# Designing a minibinder against a Nevskiales glyoxalase

The target, a glyoxalase sequence from Nevskiales: MQTKQAQPGSFGPVRQLGYVVEDLDAAVDAWTRQLGVGPWLLIRNIPLHSVYLGQPSTPLIDIALSYRGDLQIELIQQRNDAASPYRDAAHPGLHHMAFVCDDIEADLRKAQAQGLRVVCDIRMPAGGRYVYLQSPELGPQVYVEFLENTAQMRDMIAQGVAASAAWDGGGEPAVIDFAAMAGG

The starting design, a 66-residue minibinder: GLIELLIRTKKRMNKKAIKELRKLKSEERKRYFLRVFLDMLEYKLDDVYREYEERERRRGGRGRRR

Structure prediction before any mutation:
């Protein structure tokens, strides 16, 4: 009988922890006050064009982004009833860990060979590809996310890490409203 | 056309974005804000283009009445 050797360091370091929250502004306030994580950038009203469990779906989300060291903290509130890994989360709170993939196709092949299954595929035309995976062996509450490592992703992470490293503890969250970008 | 629509949308969003940007006190926050804003603007362009393609499909089908 041959025992399969584990592959240490598969997919590299965890680069993001994602949380599903019921009240984004309250969660941002709590993370700021209680954990000292900041500054926050909020992006409101994002339509995520996805294929979820084999079906097209467009969850409408608000997100908040900040950093602890090199780790991105992402807080997500879904605004509509569209099918999504956020709506279907077993409970609010910690939702996923994310890896940044230099070759997302190769990482997807490896993950699937190791027993993970793609459950949601999100394509961001300028921002690359975002894929959620699950495994029965990890449990239905555990999501893994692969983030395609584009030049834009690298630059966004670098600038966000720098903003958090320089943060003095003050200031209000900055806000980008995606809906207002089209019409004011 | 599409470019003209984008320019008008960008002008209105740029004023709101400039107001947000001016509130930020550190260069690091300004750079981060600008990076993310540009990424979202590119995504907005694609979203507008998707709507345009949907309209073109409806227009191409207008000759087929039921």
């Amino acid at each position: 009988m041959q025992t399969k050797q584990a592959q240490p360091g598969s997919f590299g370091p965890v680069r993001q922890l994602g949380y599903v929250v019921e009240d984004l502004d309250a969660a941002v306030d709590a993370w700021t006050r209680q954990l000292g994580v900041g500054p926050w950038l909020l992006i409101r009203n994002i339509p995520l064009h996805s294929v979820y469990l084999g079906q097209p779906s467009t969850p409408l989300i608000d997100i908040a982004l900040s950093y602890r060291g090199d780790l991105q903290i992402e807080l997500i509130q879904q605004r509509n009833d569209a099918a999504s890994p956020y709506r279907d989360a077993a409970h609010p709170g910690l939702h996923h860990m994310a890896f940044v993939c230099d070759d997302i196709e190769a990482d997807l092949r490896k993950a699937q060979a190791q027993g993970l299954r793609v459950v949601c595929d999100i394509r961001m035309p300028a921002g690359g590809r975002y894929v959620y995976l699950q495994s029965p062996e990890l449990g239905p509450q555990v999501y893994v996310e692969f983030l395609e490592n584009t030049a834009q992703m690298r630059d966004m992470i670098a600038q966000g890490v720098a903003a958090s490293a320089a943060w003095d503890g003050g200031g209000e969250p900055a806000v980008i409203d995606f809906a207002a970008m089209a019409g004011g | 056309g599409l470019i003209e629509l984008l320019i008008r949308t960008k002008k209105r969003m740029n004023k709101k974005a400039i107001k947000e940007l001016r509130k930020l006190k550190s260069e690091e926050r300004k750079r981060y804000f600008l990076r993310v804003f540009l990424d979202m603007l590119e995504y907005k362009l694609d979203d507008v283009y998707r709507e345009y393609e949907e309209r073109e499909r409806r227009r191409g089908g207008r000759g087929r009445r039921r």

The site combines target strands carrying L41, I43, Y67, V175 and I176, a helix bearing D155, M156 and Q159, and loops that include H49, P125 and F178. The binder lays its second helix across this largely nonpolar surface, while its first helix reaches the target's V175 through E20.

All structures and binding outcomes here are computed, and none is measured. Each trial makes replacements in the binder and is compared with the parent sequence, meaning the best design up to that point.

## Trial 1: L24I

Is the L24I variant expected to bind less well than the parent sequence?

No, better binding is predicted, and I24 is carried forward. Leucine and isoleucine at this loop position both only graze the target's A174. Elsewhere, binder D39 and M40 gain contacts with target Q152 and I176, while binder R35 loses its salt bridge and F37 its packing. These mixed shifts do not clearly explain the gain.

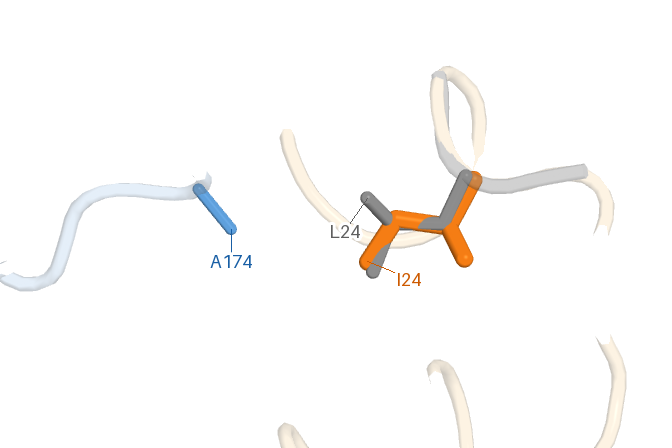
L24I beside target A174, with the old side chain in gray, the new one in orange and target residues in blue. Throughout, dashed lines are the polar contacts of just the one model drawn; a bond that most other predictions lack is treated as absent in the text.

## Trial 2: F33P+R50Y

Is F33P+R50Y a predicted improvement over the parent sequence?

No, it is a large step backward, and no reliable binding arrangement emerges. In the binder's second helix, F33 lies against target L41, A174 and I176, and R50 hydrogen-bonds to target H49. Proline removes the aromatic ring and tends to disrupt helices, making it the likelier culprit, though R50Y may contribute.

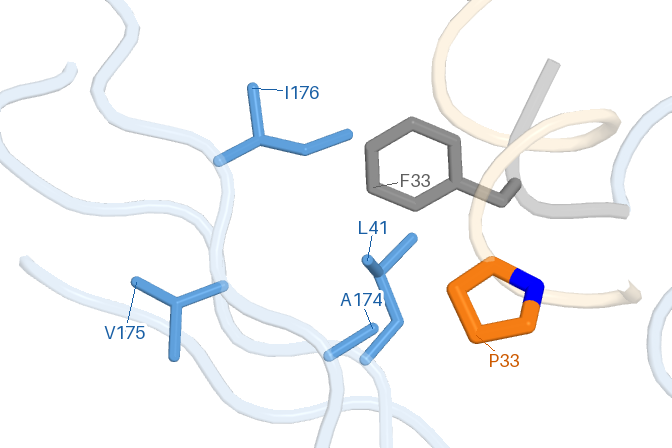
F33P with target L41, A174, V175 and I176.

## Trial 3: R8S+E20M+E28L+F33M

Does R8S+E20M+E28L+F33M favor predicted binding or disfavor it?

It strongly disfavors predicted binding, leaving the binder's placement uncertain. In the parent sequence, R8 is peripheral, E20 hydrogen-bonds to the backbone of target V175, E28 rests on target A162, A163 and A166, and F33 covers nonpolar strand residues. Methionine can supply neither that hydrogen bond nor a flat ring, but the losses cannot be separated.

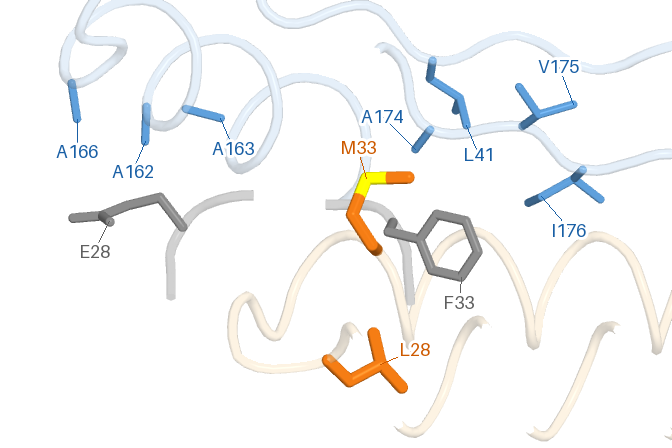
F33M and E28L with target L41, A162, A163, A166, A174 and I176.

## Trial 4: T9H+K16Y+I24V+Y43F

Is T9H+K16Y+I24V+Y43F expected to be a stronger binder?

No, it is predicted to be a much weaker one. On the first helix, H9 reaches target A182 and Y16 bonds to the backbone of target V175 and D177, but E20 loses its own bond to V175. Binder V24 loses touch with the target. F43 keeps the ring's packing yet lacks the hydroxyl for bonding to the backbone of target P47. The new contacts apparently fail to repay those lost.

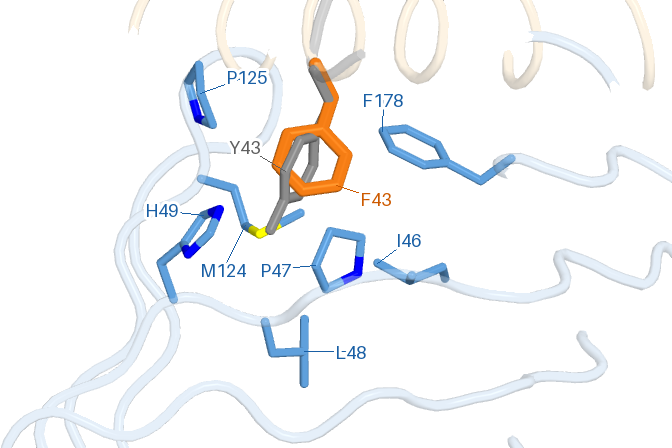
Y43F with target I46, P47, H49, M124, P125 and F178.

## Trial 5: R12A+Y32F

Is R12A+Y32F predicted to bind less well than the parent sequence?

No, better binding is expected, and both replacements are kept. On the first helix, A12 settles against target M181, whereas arginine only skimmed the target's tail. F32 gives up a hydrogen bond to target Y67 but still nestles among target L41, Y67, M156, Q159 and G160. A plain ring may suit this mostly nonpolar pocket, though either replacement could account for the gain.

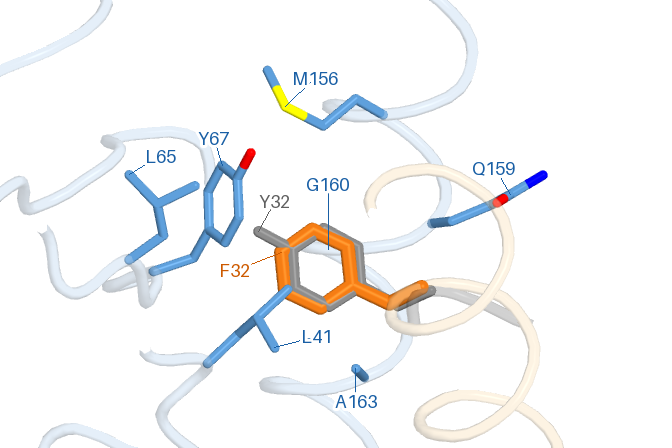
Y32F with target L41, Y67, M156, Q159 and G160.

## Trial 6: A12E+F37H

Does A12E+F37H improve on the parent sequence in the predictions?

No, it is on par and is not adopted. Binder E12 and H37 only brush target M181 and I176, respectively, where their nonpolar predecessors sat closely, and binder R35 regains its salt bridge to target D155. Both positions seem to tolerate polar side chains.

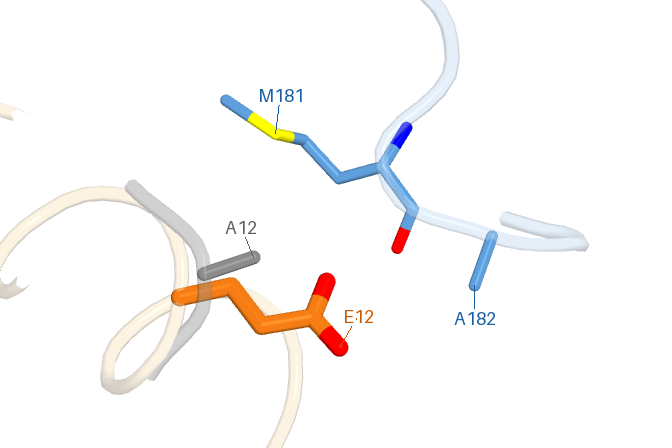
A12E with target M181 and A182.

## Trial 7: E20Q+E28A+R31Y+F33V

Is E20Q+E28A+R31Y+F33V predicted to favor binding or disfavor it?

It heavily disfavors modeled binding. Binder Q20 preserves the bond to target V175, and Y31 meets target Q159 as arginine did. However, A28 no longer reaches target A166, and V33 makes only glancing contact with target L41, A174 and I176. Lost packing from the two shortened side chains is a plausible cause.

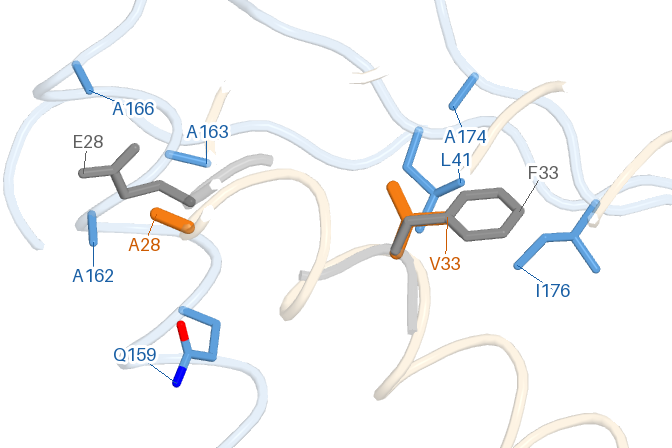
E28A and F33V with target L41, A162, A163, A166, A174 and I176.

## Trial 8: M40I

Is the M40I variant expected to be a stronger binder?

No, it is predicted to be far weaker and is set aside. M40, in the second helix, lies on target I43 and I176. With isoleucine the binder docks differently, and this position meets target P47 and F178 instead. The branched side chain may fit less readily in this sequence than flexible methionine.

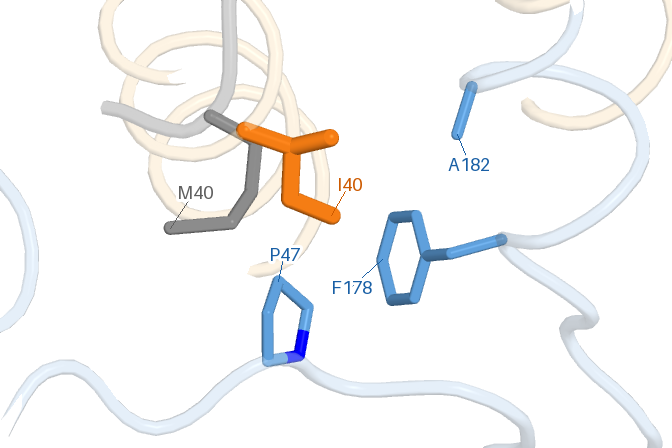
M40I with target P47, F178 and A182, the old binder overlaid on the new pose.

## Trial 9: K11E+R29Q+M40I+D47Y

Is weaker binding predicted for K11E+R29Q+M40I+D47Y?

No, better binding is expected, and this becomes the parent sequence. Binder position 11 stays clear of the target. Q29 still touches target P39 but drops arginine's bond to the backbone of target E172. Y47 trades aspartate's hydrogen bond to target H49 for packing on target P47 and F178, rings well suited to an aromatic partner.

This time I40 stays on target I43 and I176, so its effect evidently depends on the accompanying replacements. Y47 may help hold the helix in place, but it is not tested alone.

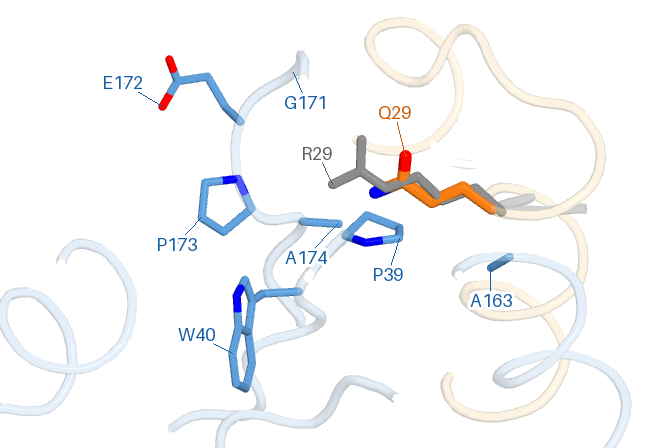
R29Q with target P39, W40 and E172.

## Trial 10: M13F+K16R+E20G+F32L

Is M13F+K16R+E20G+F32L an improvement in computed binding?

No, it is a major setback, with no dependable model of the complex. In the parent sequence, M13 and K16 both lean on target A180. Glycine removes the side chain with which E20 bonds to target V175 and may loosen the first helix, while leucine may underfill the pocket of F32. Any of these changes could contribute.

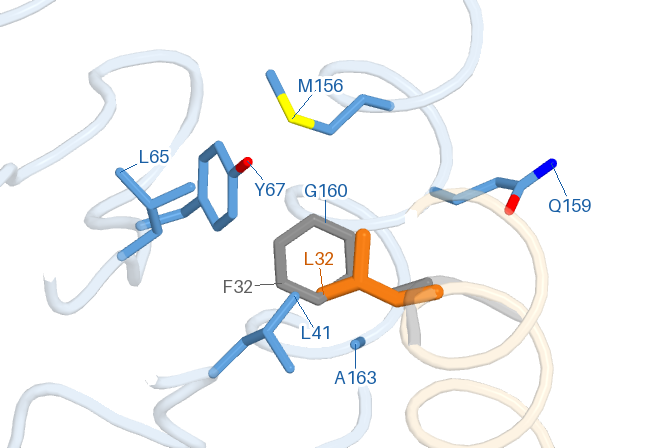
F32L with target L41, Y67, M156, Q159, G160 and A163.

## Trial 11: E20N+Q29L+R35K+E42K

Does E20N+Q29L+R35K+E42K help or hinder predicted binding?

It hinders it greatly. Binder L29 keeps the contact with target P39, but the shorter N20 makes no bond to target V175. K35 leaves target D155 and M156 for Q159, and K42 leaves target A126. Binder E28 and F32 also lose some packing, suggesting a broadly loosened interface.

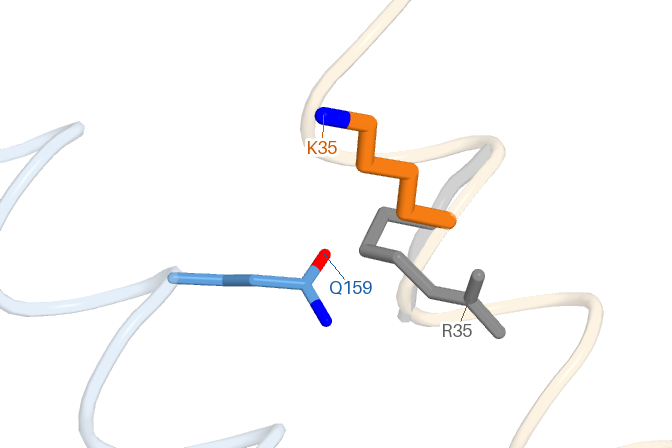
R35K with target Q159, the old binder overlaid on the new pose.

## Trial 12: E42A

Is E42A predicted to be a stronger binder?

No, it is expected to bind about as well, so the parent sequence stays. Alanine gives up this second-helix position's contact with target A126, and the salt bridge from binder R35 to target D155 also disappears. Neither interaction seems essential.

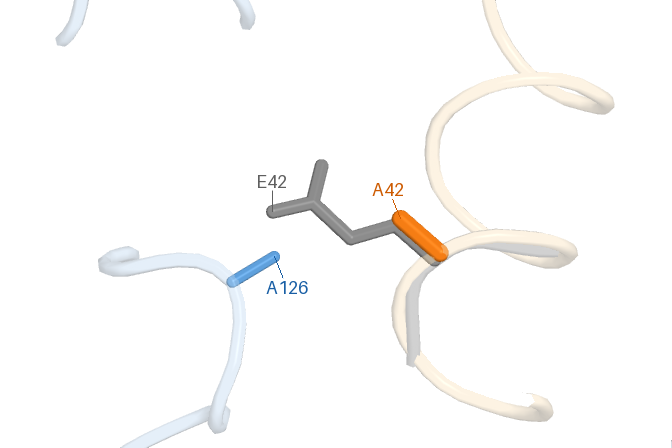
E42A with target A126.

## Trial 13: K15A+R31A

Would K15A+R31A be expected to bind less well?

No, comparable binding is predicted, and the parent sequence is retained. Binder position 15 has no lasting target contact, and position 31 just grazes target Q159 with either side chain. Both long, charged residues appear dispensable. The R35 salt bridge again vanishes without evident cost.

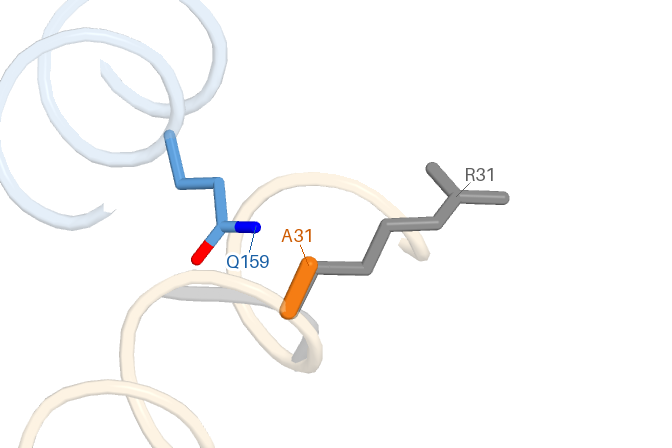
R31A with target Q159.

## Trial 14: F33R

Is F33R a predicted improvement over the parent sequence?

No, predicted binding falls sharply. Binder R33 bonds to the backbone of target V175 and still touches I176, but it abandons target L41 and A174. Binder E20 loses its hold on V175 as well. This lone replacement suggests that a charged side chain and a new hydrogen bond cannot substitute for the ring's nonpolar coverage.

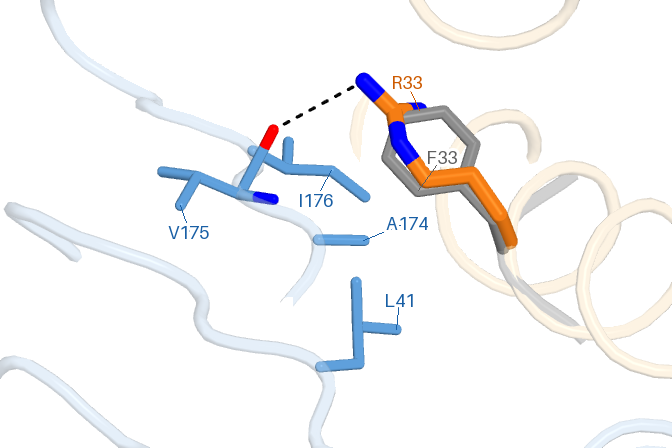
F33R with target L41, A174, V175 and I176.

## Trial 15: E20L+I40L

Does E20L+I40L favor computed binding or disfavor it?

The prediction strongly disfavors it. Binder L20 cannot hydrogen-bond through its side chain and hardly reaches target V175. L40 keeps isoleucine's partners, target I43 and I176, although binder V36 loses contact with I176. The missing bond is the more visible loss, but the altered shape at position 40 may matter too.

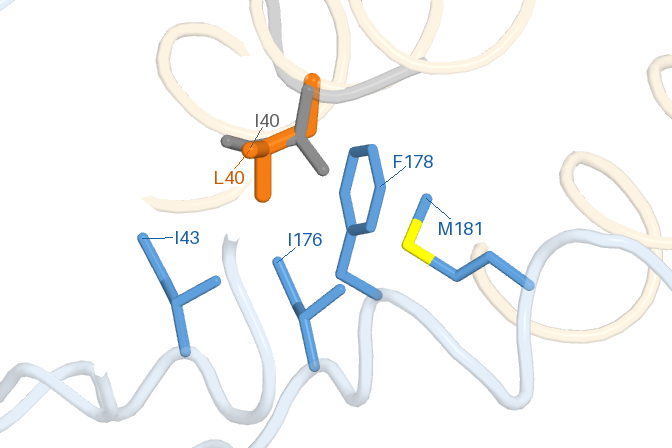
I40L with target I43, I176, F178 and M181.

## Trial 16: Y47W

Is the Y47W variant expected to be a stronger binder?

No, predicted binding is about the same, and Y47 stays. Tryptophan keeps the packing on target P47 and F178 and extends to target H49. Either aromatic side chain seems to cover this patch adequately.

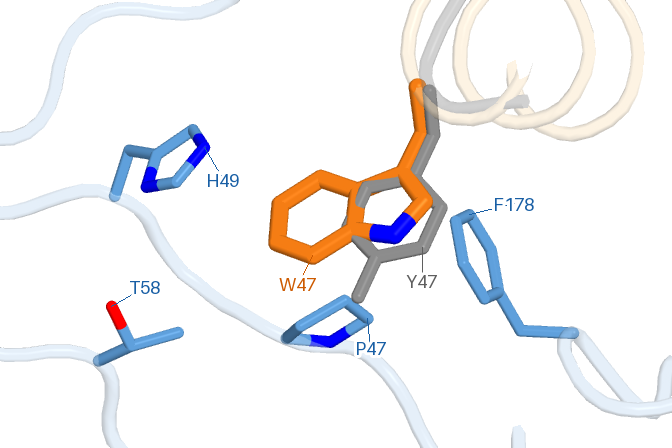
Y47W with target P47, H49 and F178.

## Trial 17: F32H+F33V+R35Y+E42W

Is F32H+F33V+R35Y+E42W expected to bind less well?

Yes, weaker binding is predicted. Binder H32 bonds to target Y67 but loses A163, and V33 retains only target L41. Y35 exchanges the salt bridge for packing that extends to target Q159, while W42 spreads onto target P125. Despite new hydrogen bonds elsewhere, thinner nonpolar packing at positions 32 and 33 may tip the balance.

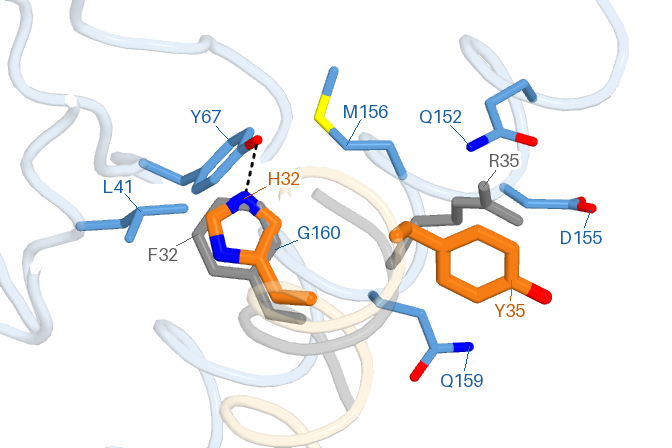
F32H and R35Y with target L41, Y67, D155, M156 and Q159.

## Trial 18: Q29R+F32Y+R35F+Y43F

Is Q29R+F32Y+R35F+Y43F a predicted improvement?

No, it is a step backward. Binder R29 and Y32 restore the starting design's side chains and bond to the backbone of target E172 and to target Y67, respectively. However, F35 loses the salt bridge and the contact with target M156, and F43 loses the bond to the backbone of target P47. The restored bonds apparently do not compensate, though no single replacement can be blamed.

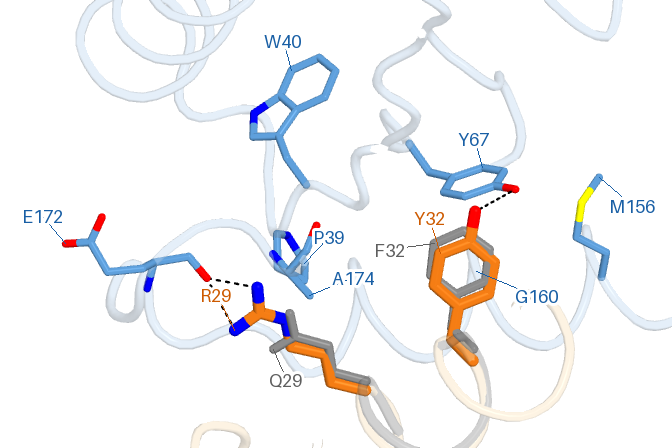
F32Y and Q29R with target P39, Y67, M156, G160 and E172.

## The resulting design

The best design overall comes from trial 9: GLIELLIRTKEAMNKKAIKELRKIKSEEQKRFFLRVFLDILEYKLDYVYREYEERERRRGGRGRRR

It carries K11E+R12A+L24I+R29Q+Y32F+M40I+D47Y. Its modeled interface is confident, and it is predicted to bind far better than the starting design.

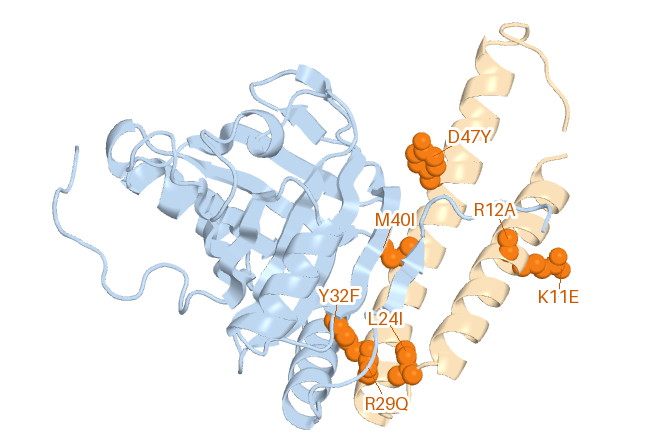
The whole final complex, with the target in pale blue, the binder in pale orange and side chains that differ from the start as orange spheres.

## What this target wants from a binder

The predictions favor a helix presenting a continuous nonpolar face. Binder F32 fills the pocket by target Y67 and M156, F33 covers target L41, A174 and I176, and V36 and I40 continue across target I43 and I176. The evidence is clearest for phenylalanine at position 33, while isoleucine at position 40 is favored only alongside other replacements. Farther along, an aromatic residue at position 47, tyrosine or tryptophan, suits target P47 and F178.

The favored designs also bond to the target's backbone, through E20 to V175, Y43 to P47 and K44 to F178. Every variant replacing E20 or Y43 fares worse, although always with other changes present. Binder positions 12, 15, 31, 37 and 42 appear more tolerant, and the R35 salt bridge seems optional.

The predictions argue against shrinking the rings at positions 32 and 33, placing proline or a charge at position 33, or trading established packing and backbone bonds for extra contacts elsewhere.